# Shaping a minibinder against a TrmB N-terminal domain protein

The starting design was a helical minibinder of 92 residues, set against a transcription regulator TrmB N-terminal domain-containing protein from the TACK group of archaea. All structures and binding outcomes here were computed by a model, and none was measured in an experiment.

Target sequence: MKMLTSKISIEDVMHCLLGLSRDEIRAYFAILEKPMTVEEIAETLGKSKPTAYRIAIKLTNMGLLIRKPHIIERGGYYYKYEAVEPEKVKRGIQEVLNMVCKKILDALNQDFNEVRRRLQSSSQG

Starting design: SSVEEFVDDLIEKGVGDFQEDPQLAQFILSALAKAFFMQKYGLSSEEAAKVAQKVGIRVSNFLKQGDKSEEEIKQELLAAMEEGDKIIEAAQ

Folding the sequences together gives this model.
């Protein structure tokens, strides 16, 4: 359906290739506009603070966000999340796609006789 | 081993990007190691992602130290992927 009438969006790529939910994608782009605390992420998404925290941690662990400390007057601190810049994310997506595509193409070059032999040797029952 | 083949493929295609940008390496490894562990062990997407993220973070931290040779990067990739294998095997 989408391929017949419209371009594939970057959101579609992030969902399909990286497995990101809609809220996780929304979080990345919101944080790209400005660095955010977990509270600001929760407000922006309309989600609970624990949900926003899990999203922020997942995106950070995947390499899409960076957590940075900010010093408050008189020695306190808090964290804001910064989004990895779009050009870097784009390069990462391209590299992941290139490697996945190569493996698929290599698999398509397998000889059907080779596959038959594997399946036939396991079916002696 | 299939870990060695996976690492060889990454080194052949991604070494330049890994050396230049540890954050990019973390992103790429989190995605590709996830697919590798899902295939090798039959893990759910969520289970594989947790282990793959540890691999990506470990290698990223290694690259942030700076001045790593291709061979050093290869050996760290191997060690990180083998650690991932051990984590999964201990849980099974």
């Amino acid at each position: 359906m989408k391929m017949l009438t419209s371009k594939i969006s970057i959101e579609d790529v992030m969902h399909c290739l990286l497995g990101l939910s809609r809220d996780e994608i929304r979080a990345y782009f919101a944080i790209l506009e400005k660095p955010m605390t977990v509270e600001e992420i929760a407000e922006t998404l309309g989600k609970s603070k624990p949900t926003a925290y899990r999203i922020a941690i997942k995106l950070t662990n995947m390499g899409l966000l960076i957590r940075k400390p900010h010093i408050i007057e008189r020695g306190g601190y808090y964290y804001k999340y910064e989004a990895v810049e779009p050009e870097k994310v784009k390069r990462g997506i391209q590299e992941v796609l290139n490697m996945v595509c190569k493996k698929i193409l290599d698999a398509l070059n397998q000889d059907f006789n080779e596959v038959r032999r594997r399946l036939q040797s396991s079916s002696q029952g | 081993s299939s870990v060695e083949e996976f690492v060889d493929d990454l080194i052949e295609k991604g070494v330049g990007d890994f050396q230049e940008d540890p954050q990019l390496a973390q992103f790429i490894l989190s995605a590709l190691a996830k697919a590798f562990f899902m295939q090798k062990y039959g893990l759910s997407s969520e289970e594989a992602a947790k282990v793959a993220q540890k691999v990506g973070i470990r290698v990223s931290n290694f690259l942030k130290q700076g001045d790593k040779s291709e061979e050093e990067i290869k050996q760290e990739l191997l060690a990180a992927m083998e650690e991932g294998d051990k984590i999964i095997e201990a849980a099974q």

The binder laid its third helix across the target, with F27, I28, A31 and L32 covering a largely nonpolar surface that included target L18, L64, G92, I93, V96 and M99. Binder helix 1 reached target M99, K102 and K103, while helix 4 rested on target N61 and M62. From a loop, binder D21 formed a salt bridge with target K88.

Each design made one or two swaps in the parent sequence, meaning the best binder up to that point.

## 1. D17→S and Q26→N

Binder D17 sat near the like charge of target E95, while Q26 hydrogen-bonded to the backbone of target T60 and N61 and leaned on G63. For this pair, predicted binding was far lower, and the swaps were dropped. The model could no longer place the binder reliably. Asparagine may have been too short to reach that backbone, although the serine could also have contributed.

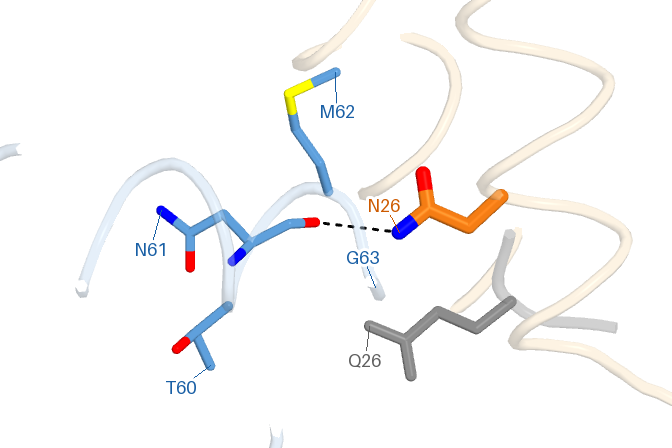
Q26→N beside target T60, N61, M62 and G63, with the old side chain gray, the new one orange and target residues blue. The close-ups each come from a single predicted structure, whose polar contacts are dashed; the text follows the consensus of the predictions, so the two can differ.

## 2. F27→W

Binder F27, on helix 3, nestled among target L18, L64, G92 and I93. The model estimated that tryptophan greatly diminished binding, so phenylalanine stayed. No convincing complex emerged, which suggested that the pocket lacked room for the larger ring system.

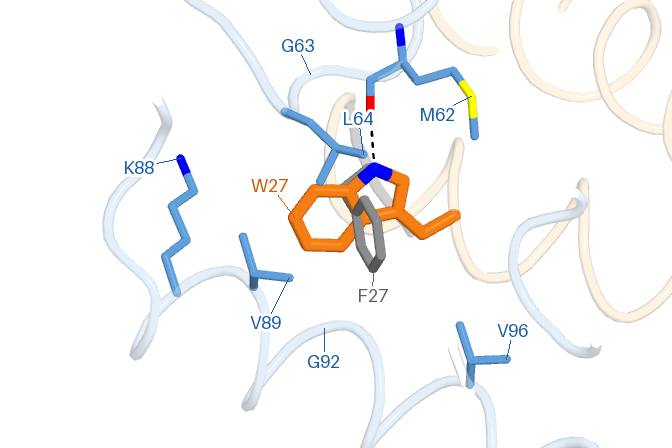
F27→W among target M62, G63, L64, K88, V89, G92 and V96.

## 3. A31→N

A turn further along, binder A31 touched target V96. With asparagine there, predicted affinity rose, and this design became the parent sequence. N31 still met target V96, while binder I28 lost its contact with that residue. The larger side chain may have filled the space better, but no new hydrogen bond appeared to explain the gain.

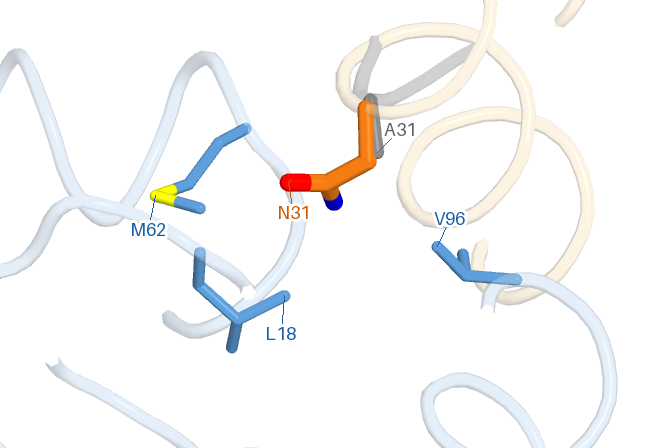
A31→N with target L18, M62 and V96.

## 4. K13→E and K34→R

Binder K13, on helix 1, lay against target M99 and K102, and K34, on helix 3, hydrogen-bonded to the backbone of target L18. The pair was predicted to be strongly affinity-enhancing, and both swaps were carried forward.

R34 bonded to the backbone of both target L17 and L18 and packed against L18, while E13 kept only target M99. Arginine's guanidinium group can serve neighboring carbonyls at once, and glutamate may have eased repulsion near the target's lysines. This design could not separate those effects.

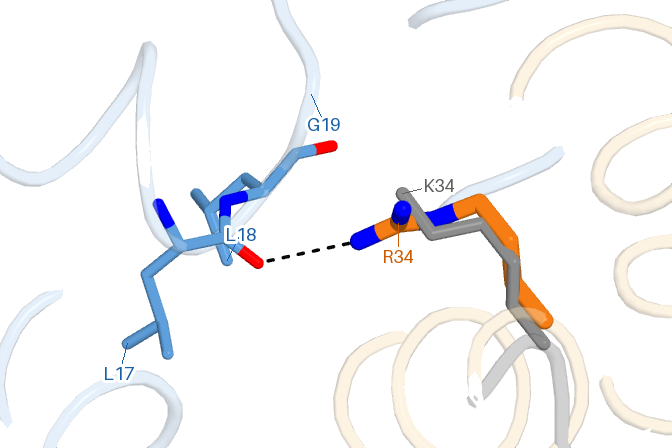
K34→R beside target L17, L18 and G19.

## 5. D21→A and L24→I

Binder D21 held the salt bridge to target K88, and L24 rested on target K88 and R91. Relative to the parent sequence, these swaps made a far poorer predicted binder and were discarded.

I24 kept the same neighbors, but A21 made no lasting contact. Binder Q23 also lost its hydrogen bond to target G63, and R34 its packing against target L18. Losing the salt bridge was a plausible cause, though the branching of isoleucine might also have shifted the helix.

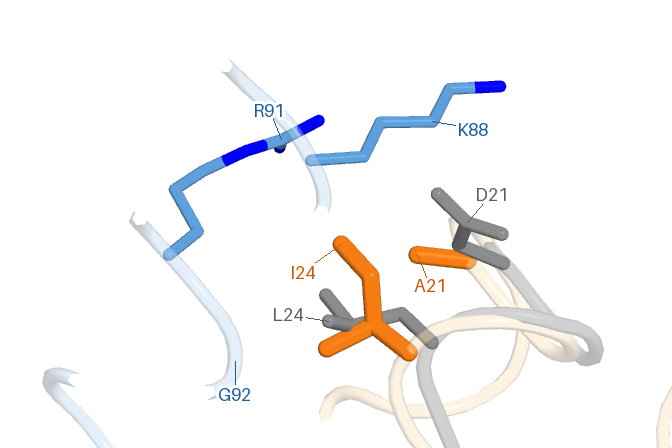
L24→I and D21→A with target K88, R91 and G92.

## 6. D9→E and Q53→E

Binder D9 paired with target K102 and K103, while Q53, on helix 4, lay over target N61 and M62. Predicted binding held roughly steady, and the parent sequence was retained.

E9 kept the bridge to target K103 and reached M99, but lost K102 and approached the like charge of D106. E53 gained a hydrogen bond to target N61 while giving up M62. These gains and losses may have cancelled.

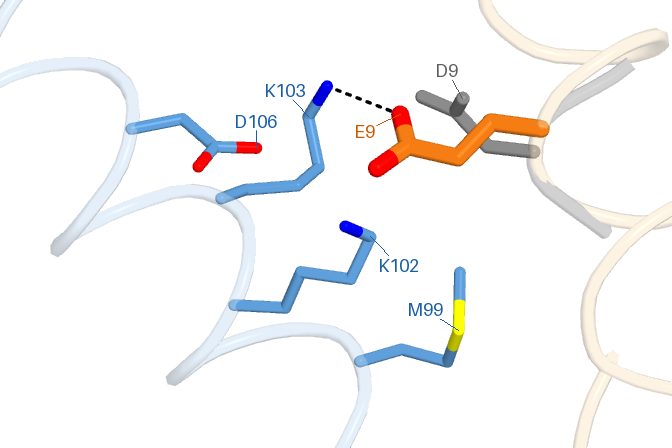
D9→E near target M99, K102, K103 and D106.

## 7. S30→L and R34→A

On helix 3, binder S30 touched target M62, and R34 held the backbone of target L17 and L18. By the model's estimate, the swaps sharply diminished binding, and neither was kept. The binder had no dependable position on the target. Alanine could not replace arginine's hydrogen bonds, and leucine may have added crowding near target M62.

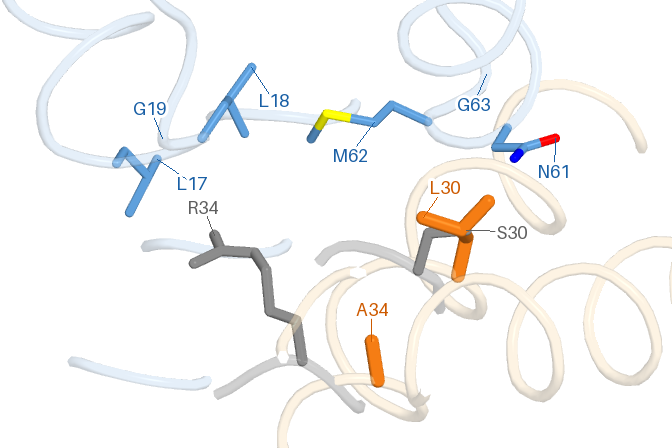
S30→L and R34→A with target L17, L18, G19, N61, M62 and G63.

## 8. F27→H and Q53→M

Binder F27 occupied the pocket lined by target L18, G63, L64, G92 and I93, and Q53 contacted target N61 and M62. Computed affinity fell far below that of the parent sequence, which stayed in place. The modelled complex was too uncertain to read contacts from. A smaller, polar ring probably suited the greasy pocket poorly, but the methionine's share was unknown.

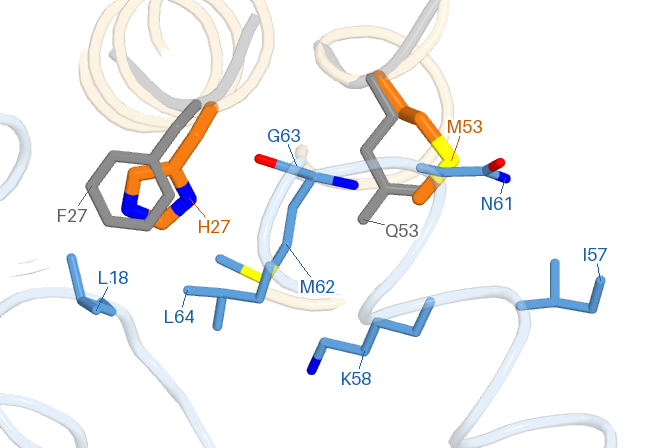
F27→H and Q53→M, laid onto the earlier design's pose, with target L18, I57, K58, N61, M62, G63 and L64.

## 9. R34→L

This swap changed only binder R34, the hydrogen-bond donor to target L17 and L18. It was predicted to be severely affinity-reducing, so arginine remained. L34 found no stable partner, and binder S30 left target M62, although binder F18 picked up target E95. The site apparently called for a long side chain able to donate hydrogen bonds, and leucine offered neither the reach nor the chemistry.

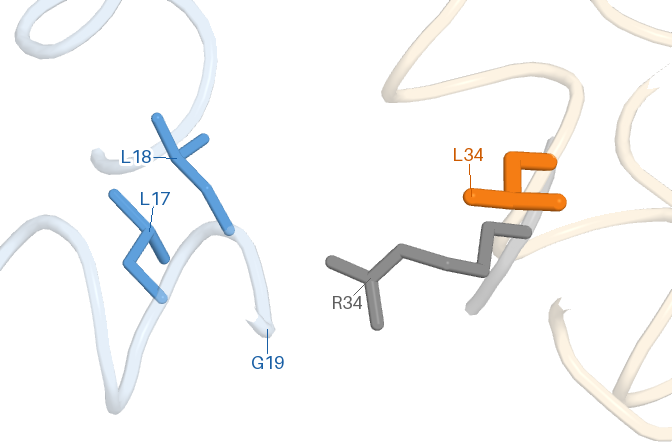
R34→L beside target L17, L18 and G19.

## 10. A33→F and R34→A

Binder A33 had no regular contact with the target, whereas its neighbor R34 engaged target L17 and L18. The swaps produced a much poorer predicted binder than the parent sequence and were set aside. Neither new residue settled against the target, though binder F18 again met target E95. The missing arginine was the likelier cause, given design 9.

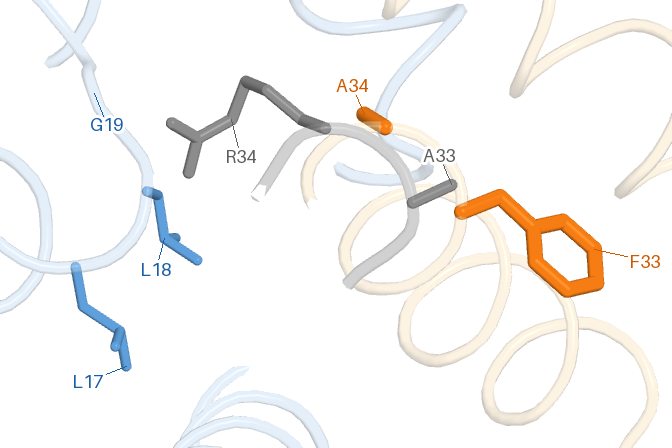
R34→A and A33→F with target L17, L18 and G19.

## 11. G14→N

Binder G14 lay in the loop after helix 1, without a consistent target contact. With asparagine, expected binding was about the same, and the parent sequence stood. N14 only grazed target E95 and M99, and binder I28 lost target G92. The position seemed too peripheral for this swap to matter much.

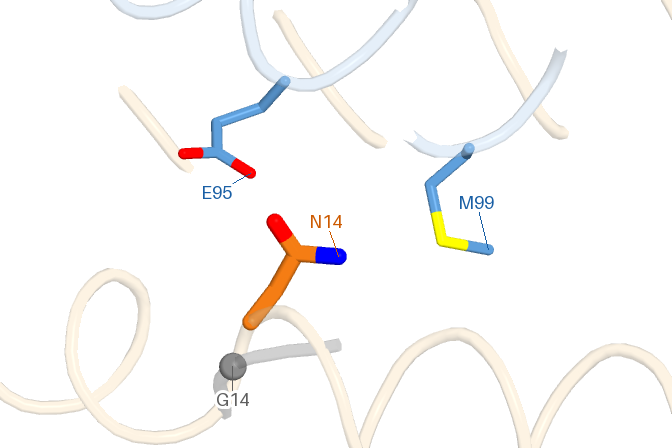
G14→N near target E95 and M99.

## 12. I28→L

Binder I28 sat against G92 and E95 on a target helix. The model estimated that leucine greatly weakened binding, and isoleucine was kept. L28 touched target E95 and V96 but no longer G92. Since the two side chains are isomers, shape presumably mattered. The lost glycine contact alone could not explain the result, because design 11 had shed it without evident cost.

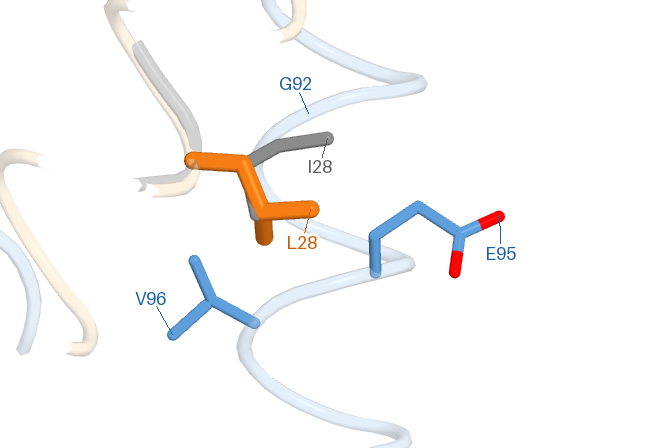
I28→L against target G92, E95 and V96.

## 13. D9→Q and L32→Y

Binder D9 formed salt bridges with target K102 and K103, and L32 covered target V96 and M99. For this variant, predicted affinity fell steeply, and neither swap was retained.

Q9 merely brushed the target, while binder E13 traded target M99 for a salt bridge to K102. Y32 kept leucine's partners and added packing and a backbone hydrogen bond at target E95. The lost charge, the bulkier ring or both may have outweighed those additions.

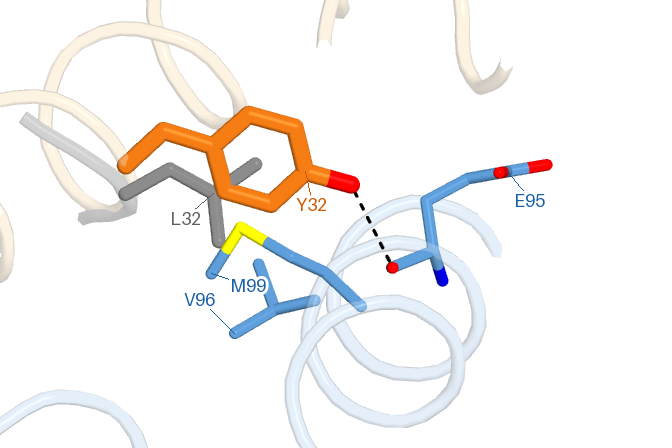
L32→Y with target E95, V96 and M99.

## 14. D9→E and N31→V

In the parent sequence, binder D9 paired with target K102 and K103, and N31 touched target L18 and V96. The combination was predicted to reduce affinity and was dropped.

E9 again traded target K102 for M99 and came near D106, while V31 retained only target V96. Because D9→E had been part of an even result in design 6, suspicion leaned toward the valine, though neither swap was tested alone.

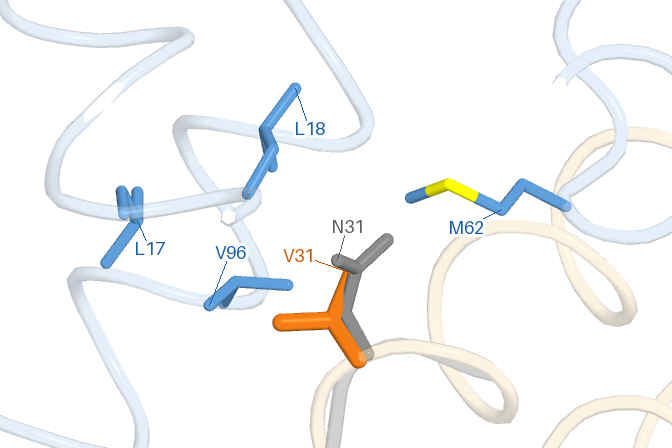
N31→V among target L17, L18, M62 and V96.

## 15. S30→I and I57→N

Binder S30 touched target M62, and binder I57, on helix 4, rested on target N61. These swaps made a poorer predicted binder, leaving the parent sequence unchanged.

I30 stayed on target M62, but N57 lost hold of the target. Binder Q23 moved its hydrogen bond from target G63 to K88, Q26 lost its bond to target N61, and N31 gained one to the backbone of target M62. This looked like a less favorable seating of helix 3, which either swap could have caused.

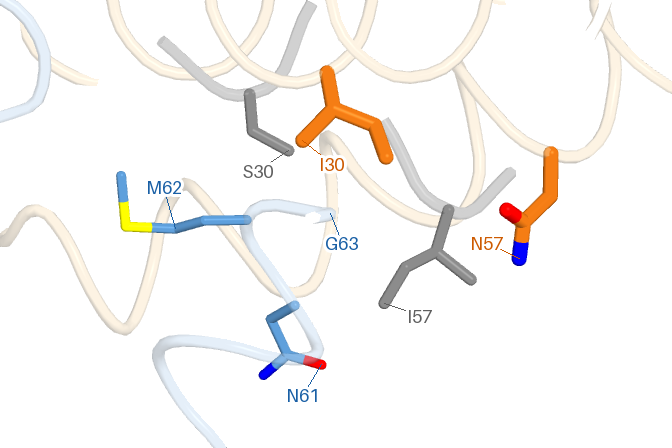
S30→I and I57→N beside target N61, M62 and G63.

## 16. L10→V and A35→L

Binder L10, on helix 1, contacted target M99, while A35, on helix 3, had no persistent target partner. For this pair, predicted binding was higher, and both swaps entered the parent sequence.

V10 still met target M99, and L35 lightly brushed target L17, V96 and V100. Leucine may have extended the nonpolar cover, or valine may have let helix 1 sit more comfortably. Such faint contact changes did not settle the question.

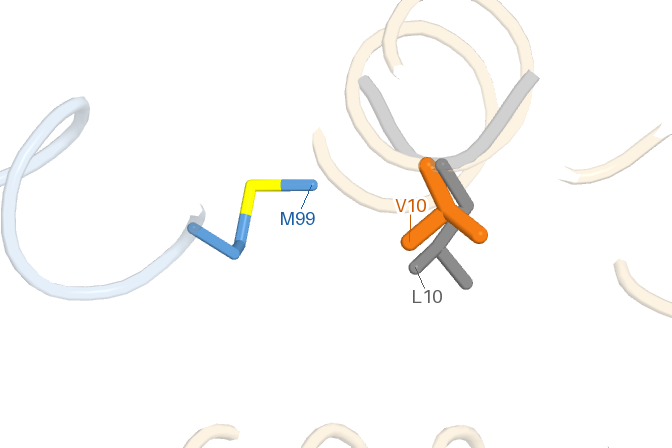
L10→V beside target M99.

## 17. D9→E and I57→K

Binder D9 now bridged only to target K103, and binder I57 still lay on target N61. The model estimated that the swaps diminished binding, and they were not kept. E9 preserved its bridge but neared target D106, while K57 made no sustained contact. As in design 15, lost packing against target N61 may have contributed, although both designs carried a second swap.

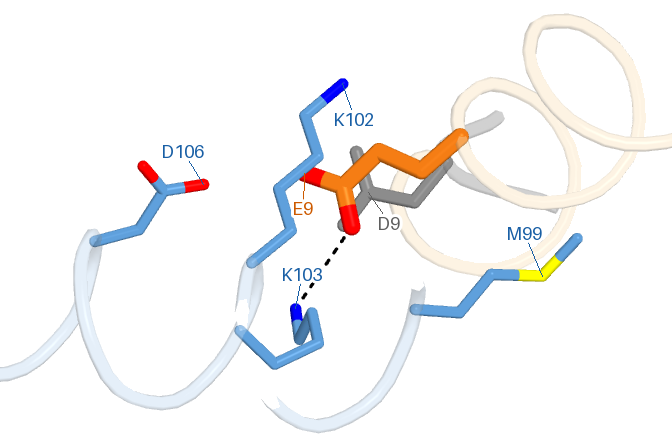
D9→E with target M99, K102, K103 and D106.

## 18. L24→K and R34→A

Binder L24 lay along target K88 and R91, and R34 bonded to the backbone of target L17 and L18. Modelled affinity dropped far below that of the parent sequence, which was retained. No trustworthy arrangement of the complex was found. Lysine would have brought positive charge to an already positive patch, but removing the arginine might have been enough by itself.

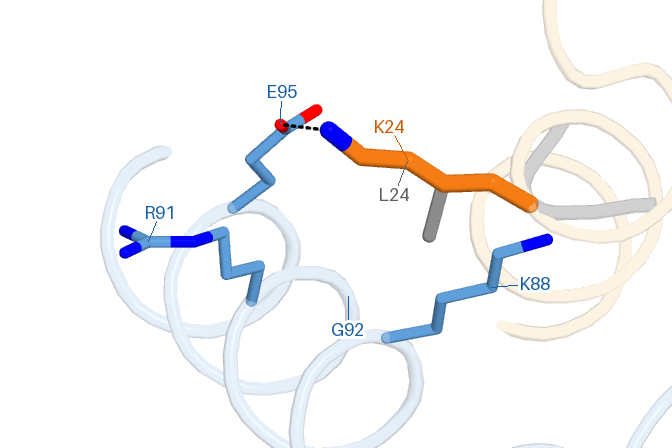
L24→K near target K88, R91, G92 and E95.

## 19. G14→N and N31→T

Binder G14 had no steady partner, and N31 touched target V96. The pair was predicted to be essentially affinity-neutral and was not carried forward.

N14 again skimmed target E95 and M99, T31 kept target V96, and binder F27 gained target V89. Threonine resembles valine in shape but carries a hydroxyl, so the contrast with design 14 hinted that polarity helped at position 31, although the accompanying swaps and parent sequences differed.

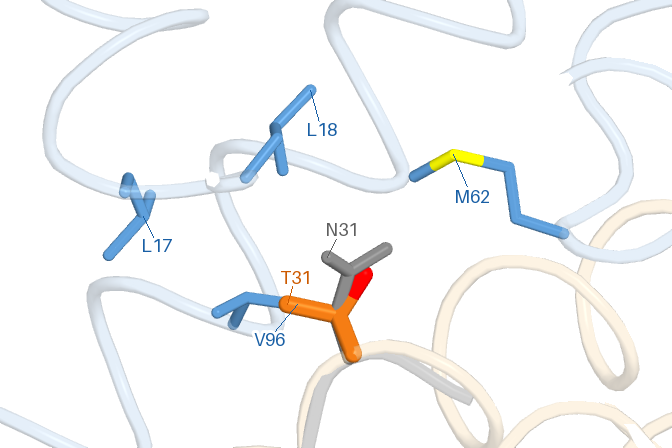
N31→T among target L17, L18, M62 and V96.

## What this target wants from a binder

The best overall was design 16, which carried L10→V, K13→E, A31→N, K34→R and A35→L. It was predicted to bind far better than the start, with a confidently modelled interface.

Final design: SSVEEFVDDVIEEGVGDFQEDPQLAQFILSNLARLFFMQKYGLSSEEAAKVAQKVGIRVSNFLKQGDKSEEEIKQELLAAMEEGDKIIEAAQ

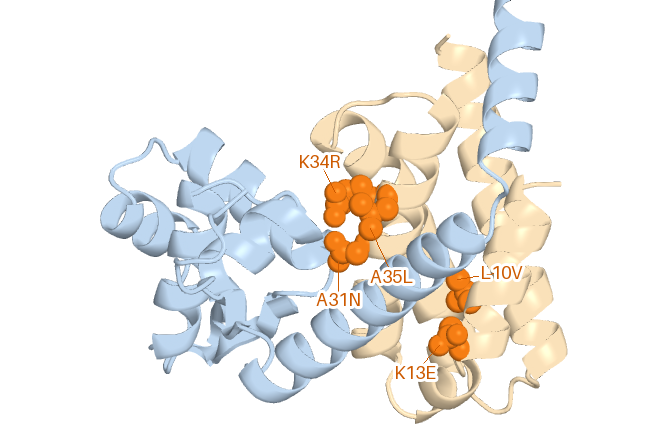
The whole final complex, with the target pale blue, the binder pale orange and the side chains that differ from the start as orange spheres.

The predictions favored an interface carried by binder helix 3. Single swaps gave the clearest evidence: phenylalanine at 27 for the nonpolar pocket, isoleucine at 28 against the target helix, and arginine at 34 for the backbone of target L17 and L18. At binder position 31, asparagine beat alanine and threonine appeared acceptable, pointing to a modest polar side chain.

Evidence from paired swaps was less direct. It favored keeping binder D21 and L24 at the basic patch around target K88, Q26 at the backbone of target T60 and N61, a small residue at 30, and aliphatic side chains at 32 and 57. Acidic residues at binder positions 9 and 13 seemed to suit the target's nearby lysines, and V10 and L35 were favored together.

The predictions argued most clearly against enlarging the binder's ring at 27, moving the branch at 28, or putting a nonpolar residue at 34. More tentatively, they discouraged a polar ring at 27 and the removal of the negative charges at 9 and 21.